# Interface mutations in a minibinder for a Vibrio TetR-family regulator

## The starting interface

The target was a TetR-family transcriptional regulator from Vibrio, and the starting design was a 72-residue minibinder. All structures and outcomes reported here came from model predictions, and none from experiment.

Target sequence: MWKYRFFYANLPEILQRDPKLHEEYIEVQERLQGNLINILRAFVELELLTLNEKELKSLVTTLHMMAVGWLSYQSAMSPRTKITEEVIQQGMLQMIHVVKPLATSRGKEQLTLLEDGVRMMGSTTS

Starting design: RRRRRRIIERIKSDLRELFKDFSDLAKIFSDDDDDDDDDIRSRFRDVLGWDLYFFIDFIKALFALVNALANE

Folding the sequences together gives this model.
Amino acid sequence: MWKYRFFYANLPEILQRDPKLHEEYIEVQERLQGNLINILRAFVELELLTLNEKELKSLVTTLHMMAVGWLSYQSAMSPRTKITEEVIQQGMLQMIHVVKPLATSRGKEQLTLLEDGVRMMGSTTS
Amino acid sequence: RRRRRRIIERIKSDLRELFKDFSDLAKIFSDDDDDDDDDIRSRFRDVLGWDLYFFIDFIKALFALVNALANE
């Protein structure tokens, strides 16, 4: 498990040293961001979020960075070095909490239900 | 309302594309016809795939949420 932390934490260096791999990575990441923008735009159309196009793109970048970098961040900030399902669950909850202030009342209700669902996934250990 | 249903179906289609994008991302580190680096790329695939696997479950939860909205 700790060797995976080492490899994952070195992703930027590996991409810097392999330009062809880096180009493929960027291409897929840009497609992923575009699809996520479309999804969040549809949530705005459903009146679950209140964001203009600039705010949508900014939010997607923030969420994408969180998704890609969460385990590296937690590894750096937690000297106890236990990557558990609880750590991953916190990453999902963190993303929901970033979105929640940008949501309508109806959207906040839905995000609370999503939080409950995420917490139930992490409670299978009891 | 048909407009709401069309929007929900569009979200479902975009979620399927997002799953494909996550799968393609995992393949970047595993799709190797050269055998020399297979061990290193396999290790990156395992790490990156584990993170993407968990985020894929998050996207599945969003899909369930969208389906619940469709039935309101």

The binder presented two helices. Helix 1 ran along the target from Leu46 to Leu21, with salt bridges to target Glu45 and Arg31. Helix 2 set aromatic side chains against target Ala67, Leu71, Ile88, Met92 and Met95, and ended near target Leu48 and Gln110. Each mutant was made from, and compared with, the best design so far.

## Contacts along both helices

Mutating binder phenylalanine 55 to valine was predicted to leave binding about unchanged. Phe55 had rested against target Ala67, whereas the shorter valine found no lasting partner. The ring appeared dispensable in this pose, and the starting design was retained.

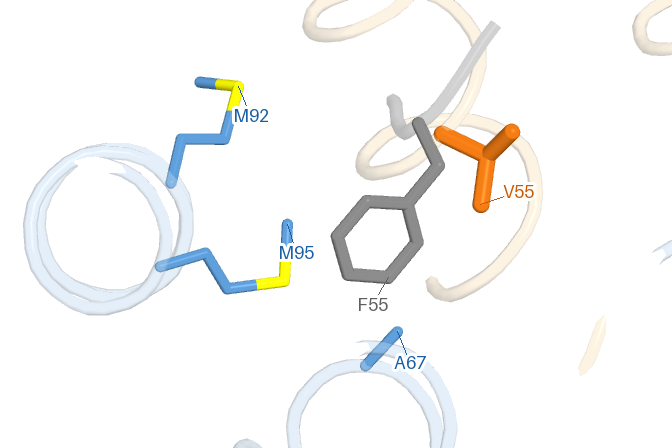
Phenylalanine 55 to valine beside target Ala67, Met92 and Met95, with the old side chain gray, the new one orange and target residues blue. Each close-up shows one of several predicted models, with close polar atoms joined by dashes; the text follows the consensus of the predictions, so the two can differ.

The mutant bearing aspartate 14 to asparagine was modelled to engage the target more tightly. Asp14 had lain against target Ile39. Asn14 kept that contact and hydrogen-bonded to target Asn38. A neutral amide can donate as well as accept hydrogen bonds, and probably sat more easily than a charge beside a hydrophobic residue. This mutant became the best design so far.

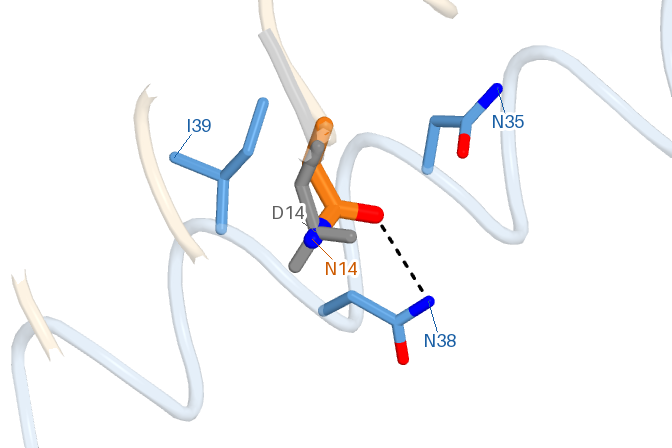
Aspartate 14 to asparagine, with target Asn35, Asn38 and Ile39.

Following phenylalanine 29 to isoleucine and glutamate 72 to aspartate, the target was expected to be bound about as well as before. Ile29 lost the ring's contact with target Leu21, and the shorter Asp72 lost the salt bridge to target Arg106. Neither interaction seemed essential, and the mutations were not kept.

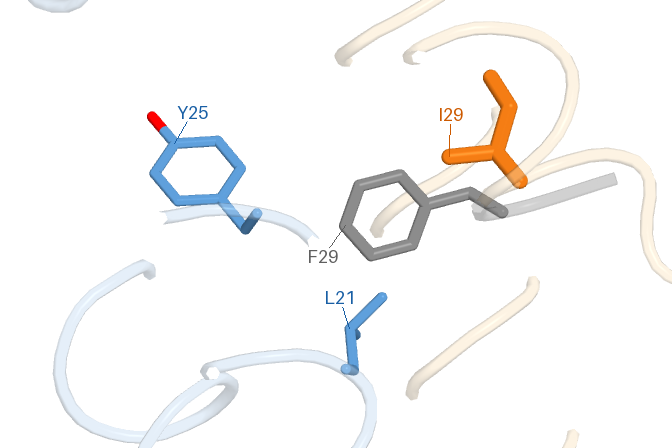
Phenylalanine 29 to isoleucine, with target Leu21 and Tyr25.

With glutamate 17 to aspartate, aspartate 51 to valine and leucine 69 to isoleucine, the complex was computed to be about equally stable. Binder positions 17 and 51 only grazed the target before and after. Ile69 stayed against target Gln110 but left target Leu48. This combination was set aside.

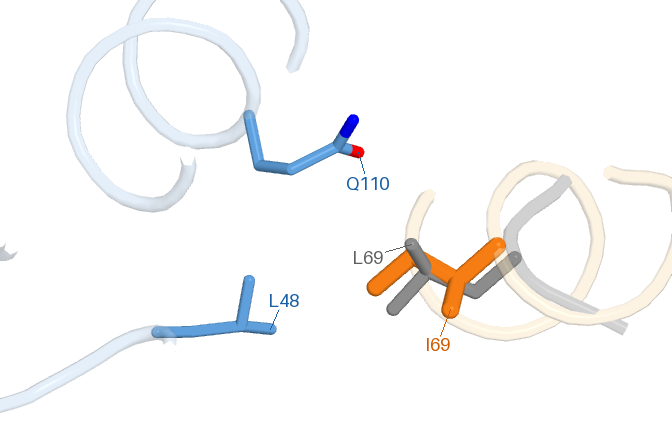
Leucine 69 to isoleucine, with target Leu48 and Gln110.

For leucine 18 to methionine combined with leucine 69 to isoleucine, the prediction was that binding improved. Leu18 had touched target Leu32 and Leu36, while Met18 lay against target Leu32 and Asn35. Ile69 this time retained both target Leu48 and Gln110. Flexible methionine may have suited its partly polar surroundings, although neither mutation was tested alone. Both were carried forward.

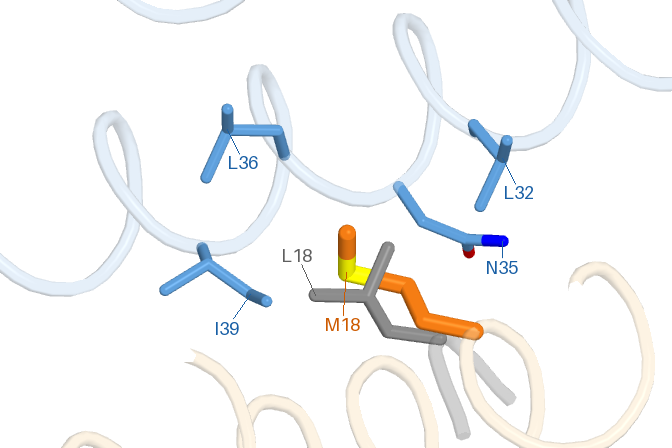
Leucine 18 to methionine, with target Leu32, Asn35, Leu36 and Ile39.

## Helix 2 and the neighbouring end of helix 1

The combination of isoleucine 28 to arginine, phenylalanine 44 to aspartate and alanine 61 to leucine was predicted to strengthen binding greatly. Ile28 had contacted target Leu21 and Glu24, and Arg28 formed a salt bridge with that glutamate. Asp44 gave up the ring's contacts with target Phe7, Asn10 and Leu11, kept target Ile14 and paired with target Arg17. Where Ala61 had scarcely reached the target, Leu61 nestled against its Met92, Ile96 and Leu114.

The binder also shifted, bringing its Phe22 against target Val28 and Gln29. Matched charges and fuller hydrophobic packing plausibly both helped, but their shares could not be separated. This mutant became the best design so far.

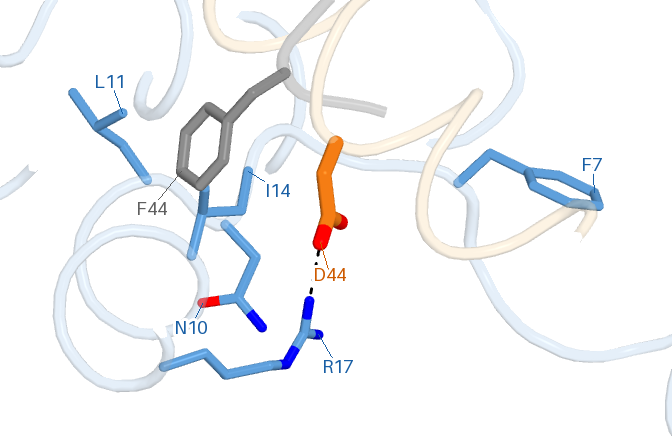
Phenylalanine 44 to aspartate, with target Phe7, Asn10, Leu11, Ile14 and Arg17.

The mutant bearing aspartate 44 to isoleucine, valine 47 to leucine and phenylalanine 54 to arginine was modelled to bind far less tightly. Phe54 had occupied a pocket formed by target Ala67, Trp70, Leu71, Ile88, Gly91, Met92 and Met95. In a shifted pose, Arg54 paired with target Glu85 and retained only Ile88 and Met92 from that pocket. Ile44 could not bridge to target Arg17, and Leu47 exchanged target Ala9 and Ile14 for Tyr4 and Phe7. The new salt bridge apparently did not repay these losses, and the mutant was discarded.

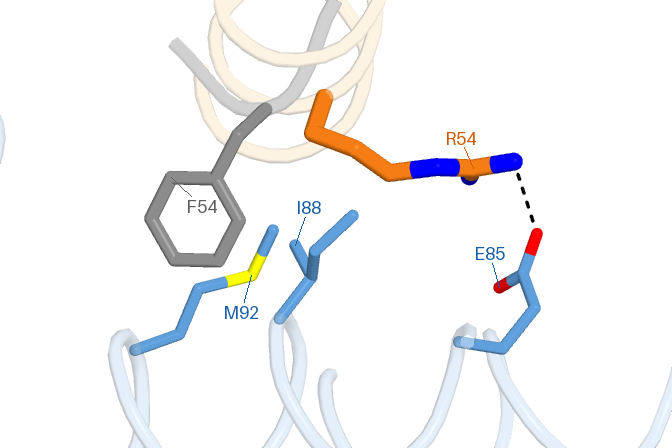
Phenylalanine 54 to arginine, with target Glu85, Ile88 and Met92 and the old binder laid onto the new pose.

Following phenylalanine 54 to glycine, the target was expected to be bound far worse. Gly54 left the pocket vacant, merely brushing target Ile88. The binder moved, and its Asp44 parted from target Arg17. This single mutation, which was not kept, suggested that the ring anchored the pose, although glycine may also have loosened the helix.

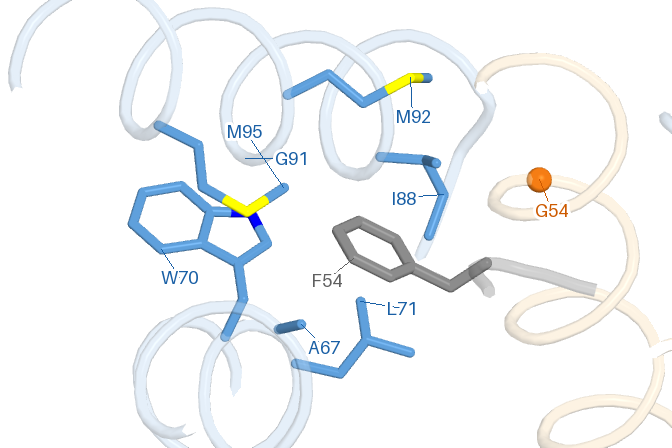
Phenylalanine 54 to glycine, with target Ala67, Trp70, Leu71, Ile88, Gly91, Met92 and Met95.

With alanine 68 to isoleucine, the complex was computed to be about equally stable. Ala68 had only skimmed target Gln110, whereas Ile68 reached target Gln110, Leu113 and Leu114. Binder Val66 meanwhile lost target Phe43, possibly offsetting the added packing. Alanine was retained.

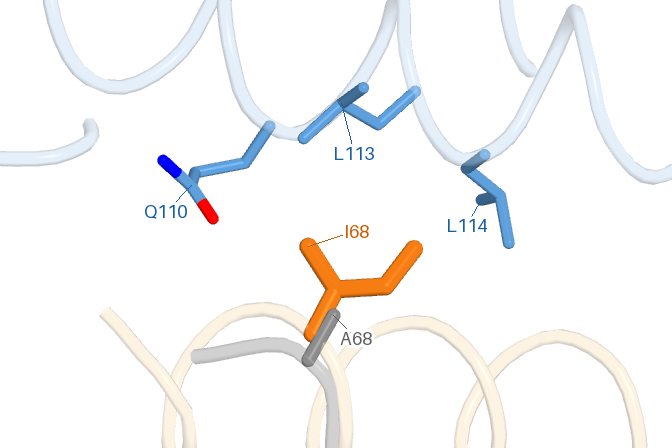
Alanine 68 to isoleucine, with target Gln110, Leu113 and Leu114.

## Aromatic and charged positions across the interface

For phenylalanine 22 to tyrosine, arginine 28 to glutamate and glutamate 72 to valine, the prediction was that binding deteriorated. Tyr22 stayed against target Val28 and Leu32 and hydrogen-bonded to target Gln29. However, Glu28 put a negative charge beside target Glu24, and Val72 lost the bridge to target Arg106. Because that bridge had seemed expendable earlier, the charge reversal was the likelier cause. The mutations were dropped.

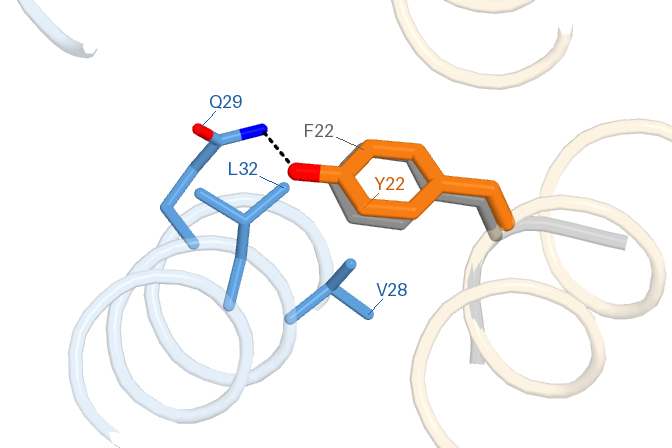
Phenylalanine 22 to tyrosine, with target Val28, Gln29 and Leu32.

Together, methionine 18 to glutamate, phenylalanine 54 to leucine and leucine 61 to phenylalanine were predicted to weaken binding greatly. As the pose shifted, Glu18 traded target Leu32 and Asn35 for a salt bridge with target Arg31. Of their predecessors' partners, Leu54 kept only target Leu71 and Phe61 only target Ile96. Hydrophobicity seemed insufficient without the matching shape, though no one mutation could be blamed. None was kept.

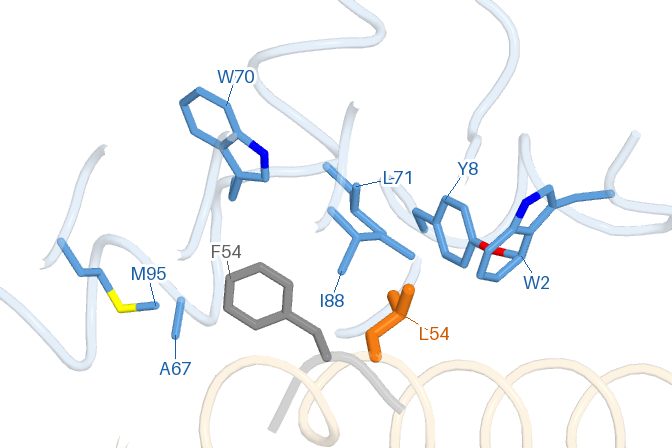
Phenylalanine 54 to leucine, with target Trp2, Tyr8, Ala67, Trp70, Leu71, Ile88 and Met95.

## The binder's C-terminal end

The mutant bearing glutamate 17 to tyrosine, isoleucine 69 to serine and glutamate 72 to glutamine was modelled to engage the target far less tightly. Ile69 had sat against target Phe43, Leu48 and Gln110, but small, polar Ser69 hardly reached the surface. Gln72 lost the bridge to target Arg106, and position 17 remained marginal. Uncovering the hydrophobic patch was the most plausible explanation, and the mutant was discarded.

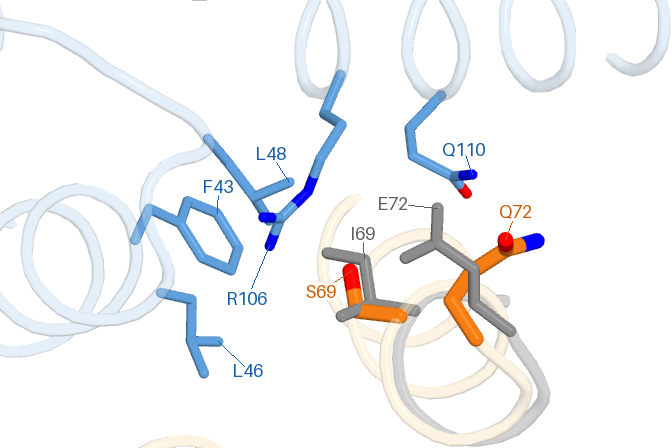
Isoleucine 69 to serine and glutamate 72 to glutamine, with target Phe43, Leu46, Leu48, Arg106 and Gln110.

Following isoleucine 69 to valine, the target was expected to be bound about as well as before. Val69 lost target Phe43 but held target Leu48 and Gln110, suggesting that a smaller branched hydrophobe sufficed. Isoleucine stayed in place.

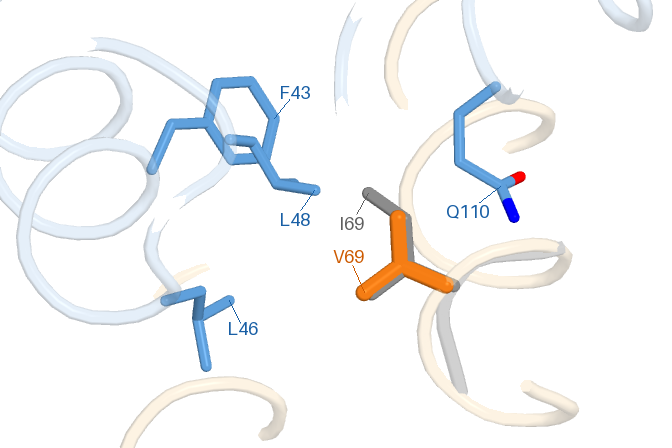
Isoleucine 69 to valine, with target Phe43, Leu46, Leu48 and Gln110.

## The centre and edges of the interface

With aspartate 24 to tryptophan and phenylalanine 55 to glutamine, the complex was computed to be less stable. Asp24 had no persistent partner, and Trp24 reached target Glu24 and Val28. Phe55 had by now contacted target Gln29, Leu32, Ala67 and Val68. Gln55 hydrogen-bonded to target Gln29 and kept Ala67, but lost the other two. Polarity may have been unwelcome here, yet valine had been tolerated in the earlier pose and the tryptophan could also have been responsible. Neither mutation was kept.

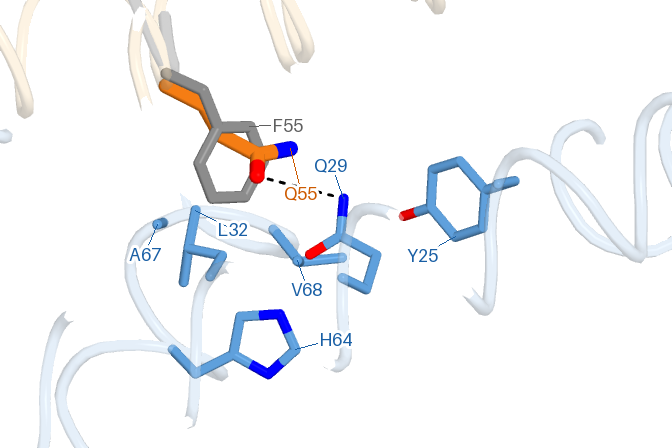
Phenylalanine 55 to glutamine, with target Tyr25, Gln29, Leu32, His64, Ala67 and Val68.

For isoleucine 40 to valine, the prediction was that binding held roughly steady. Both side chains only brushed target Arg17, so the missing methyl group probably mattered little. The best design so far was unchanged.

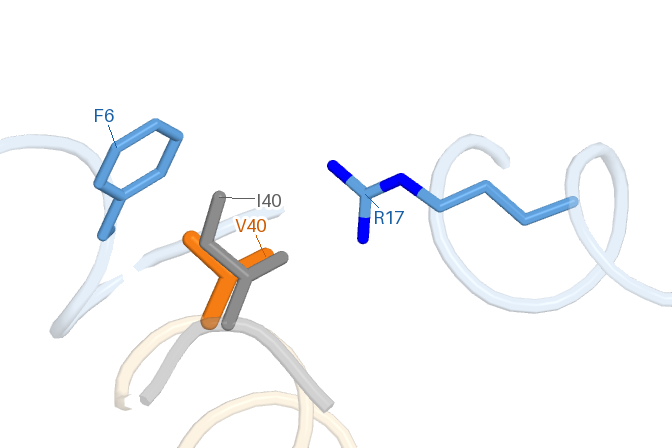
Isoleucine 40 to valine, with target Phe6 and Arg17.

Mutating isoleucine 11 to threonine was predicted to leave binding about unchanged. Thr11 kept target Ile39 but lost target Ala42 and Phe43. The contacts did not explain this tolerance, and isoleucine was retained.

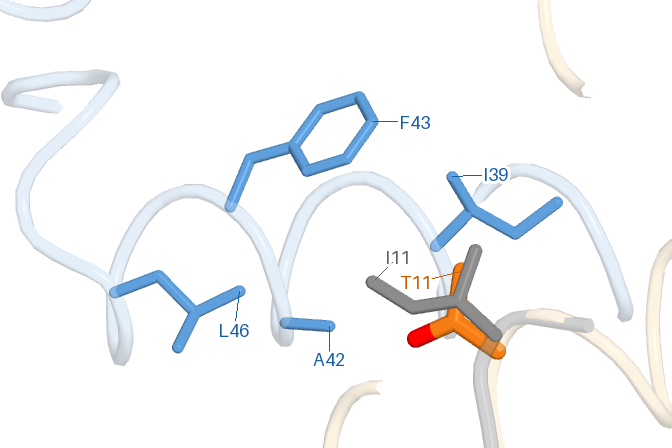
Isoleucine 11 to threonine, with target Ile39, Ala42, Phe43 and Leu46.

## The resulting design and the target's preferences

The best design overall carried Asn14, Met18, Arg28, Asp44, Leu61 and Ile69. It was predicted to bind far better than the starting design, with a confidently modelled interface.

Final design: RRRRRRIIERIKSNLREMFKDFSDLAKRFSDDDDDDDDDIRSRDRDVLGWDLYFFIDFIKLLFALVNAIANE

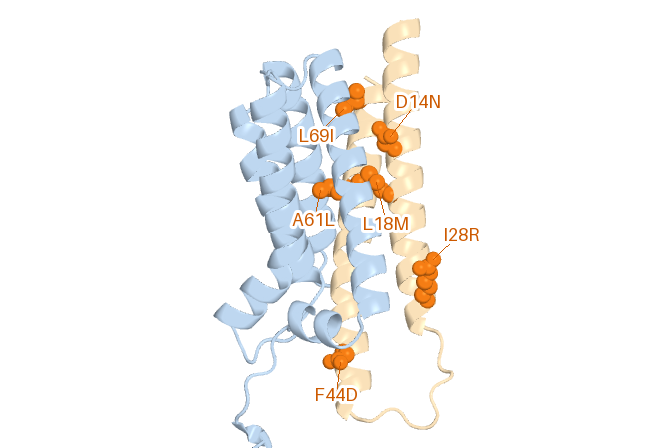
The final complex, with the target pale blue, the binder pale orange and side chains that differ from the start as orange spheres.

The predictions most clearly favored phenylalanine at binder position 54, filling the pocket around target Trp70, Leu71, Ile88 and Met92. On less direct evidence, they favored leucine at 61 against target Met92, Ile96 and Leu114, and a branched hydrophobe at 69 beside target Leu48. Along helix 1, they preferred asparagine at 14 near target Ile39 and, in combination, methionine at 18 near target Leu32. Complementary charges accompanied the largest predicted gain, with arginine at 28 facing target Glu24 and aspartate at 44 facing target Arg17.

The predictions argued against emptying the pocket at binder position 54. They also disfavored combinations that placed arginine or leucine there, an acid at 18 or 28, serine at 69 or glutamine at 55. Extra bulk at 68 and modest trimming at 11 or 40 made little predicted difference.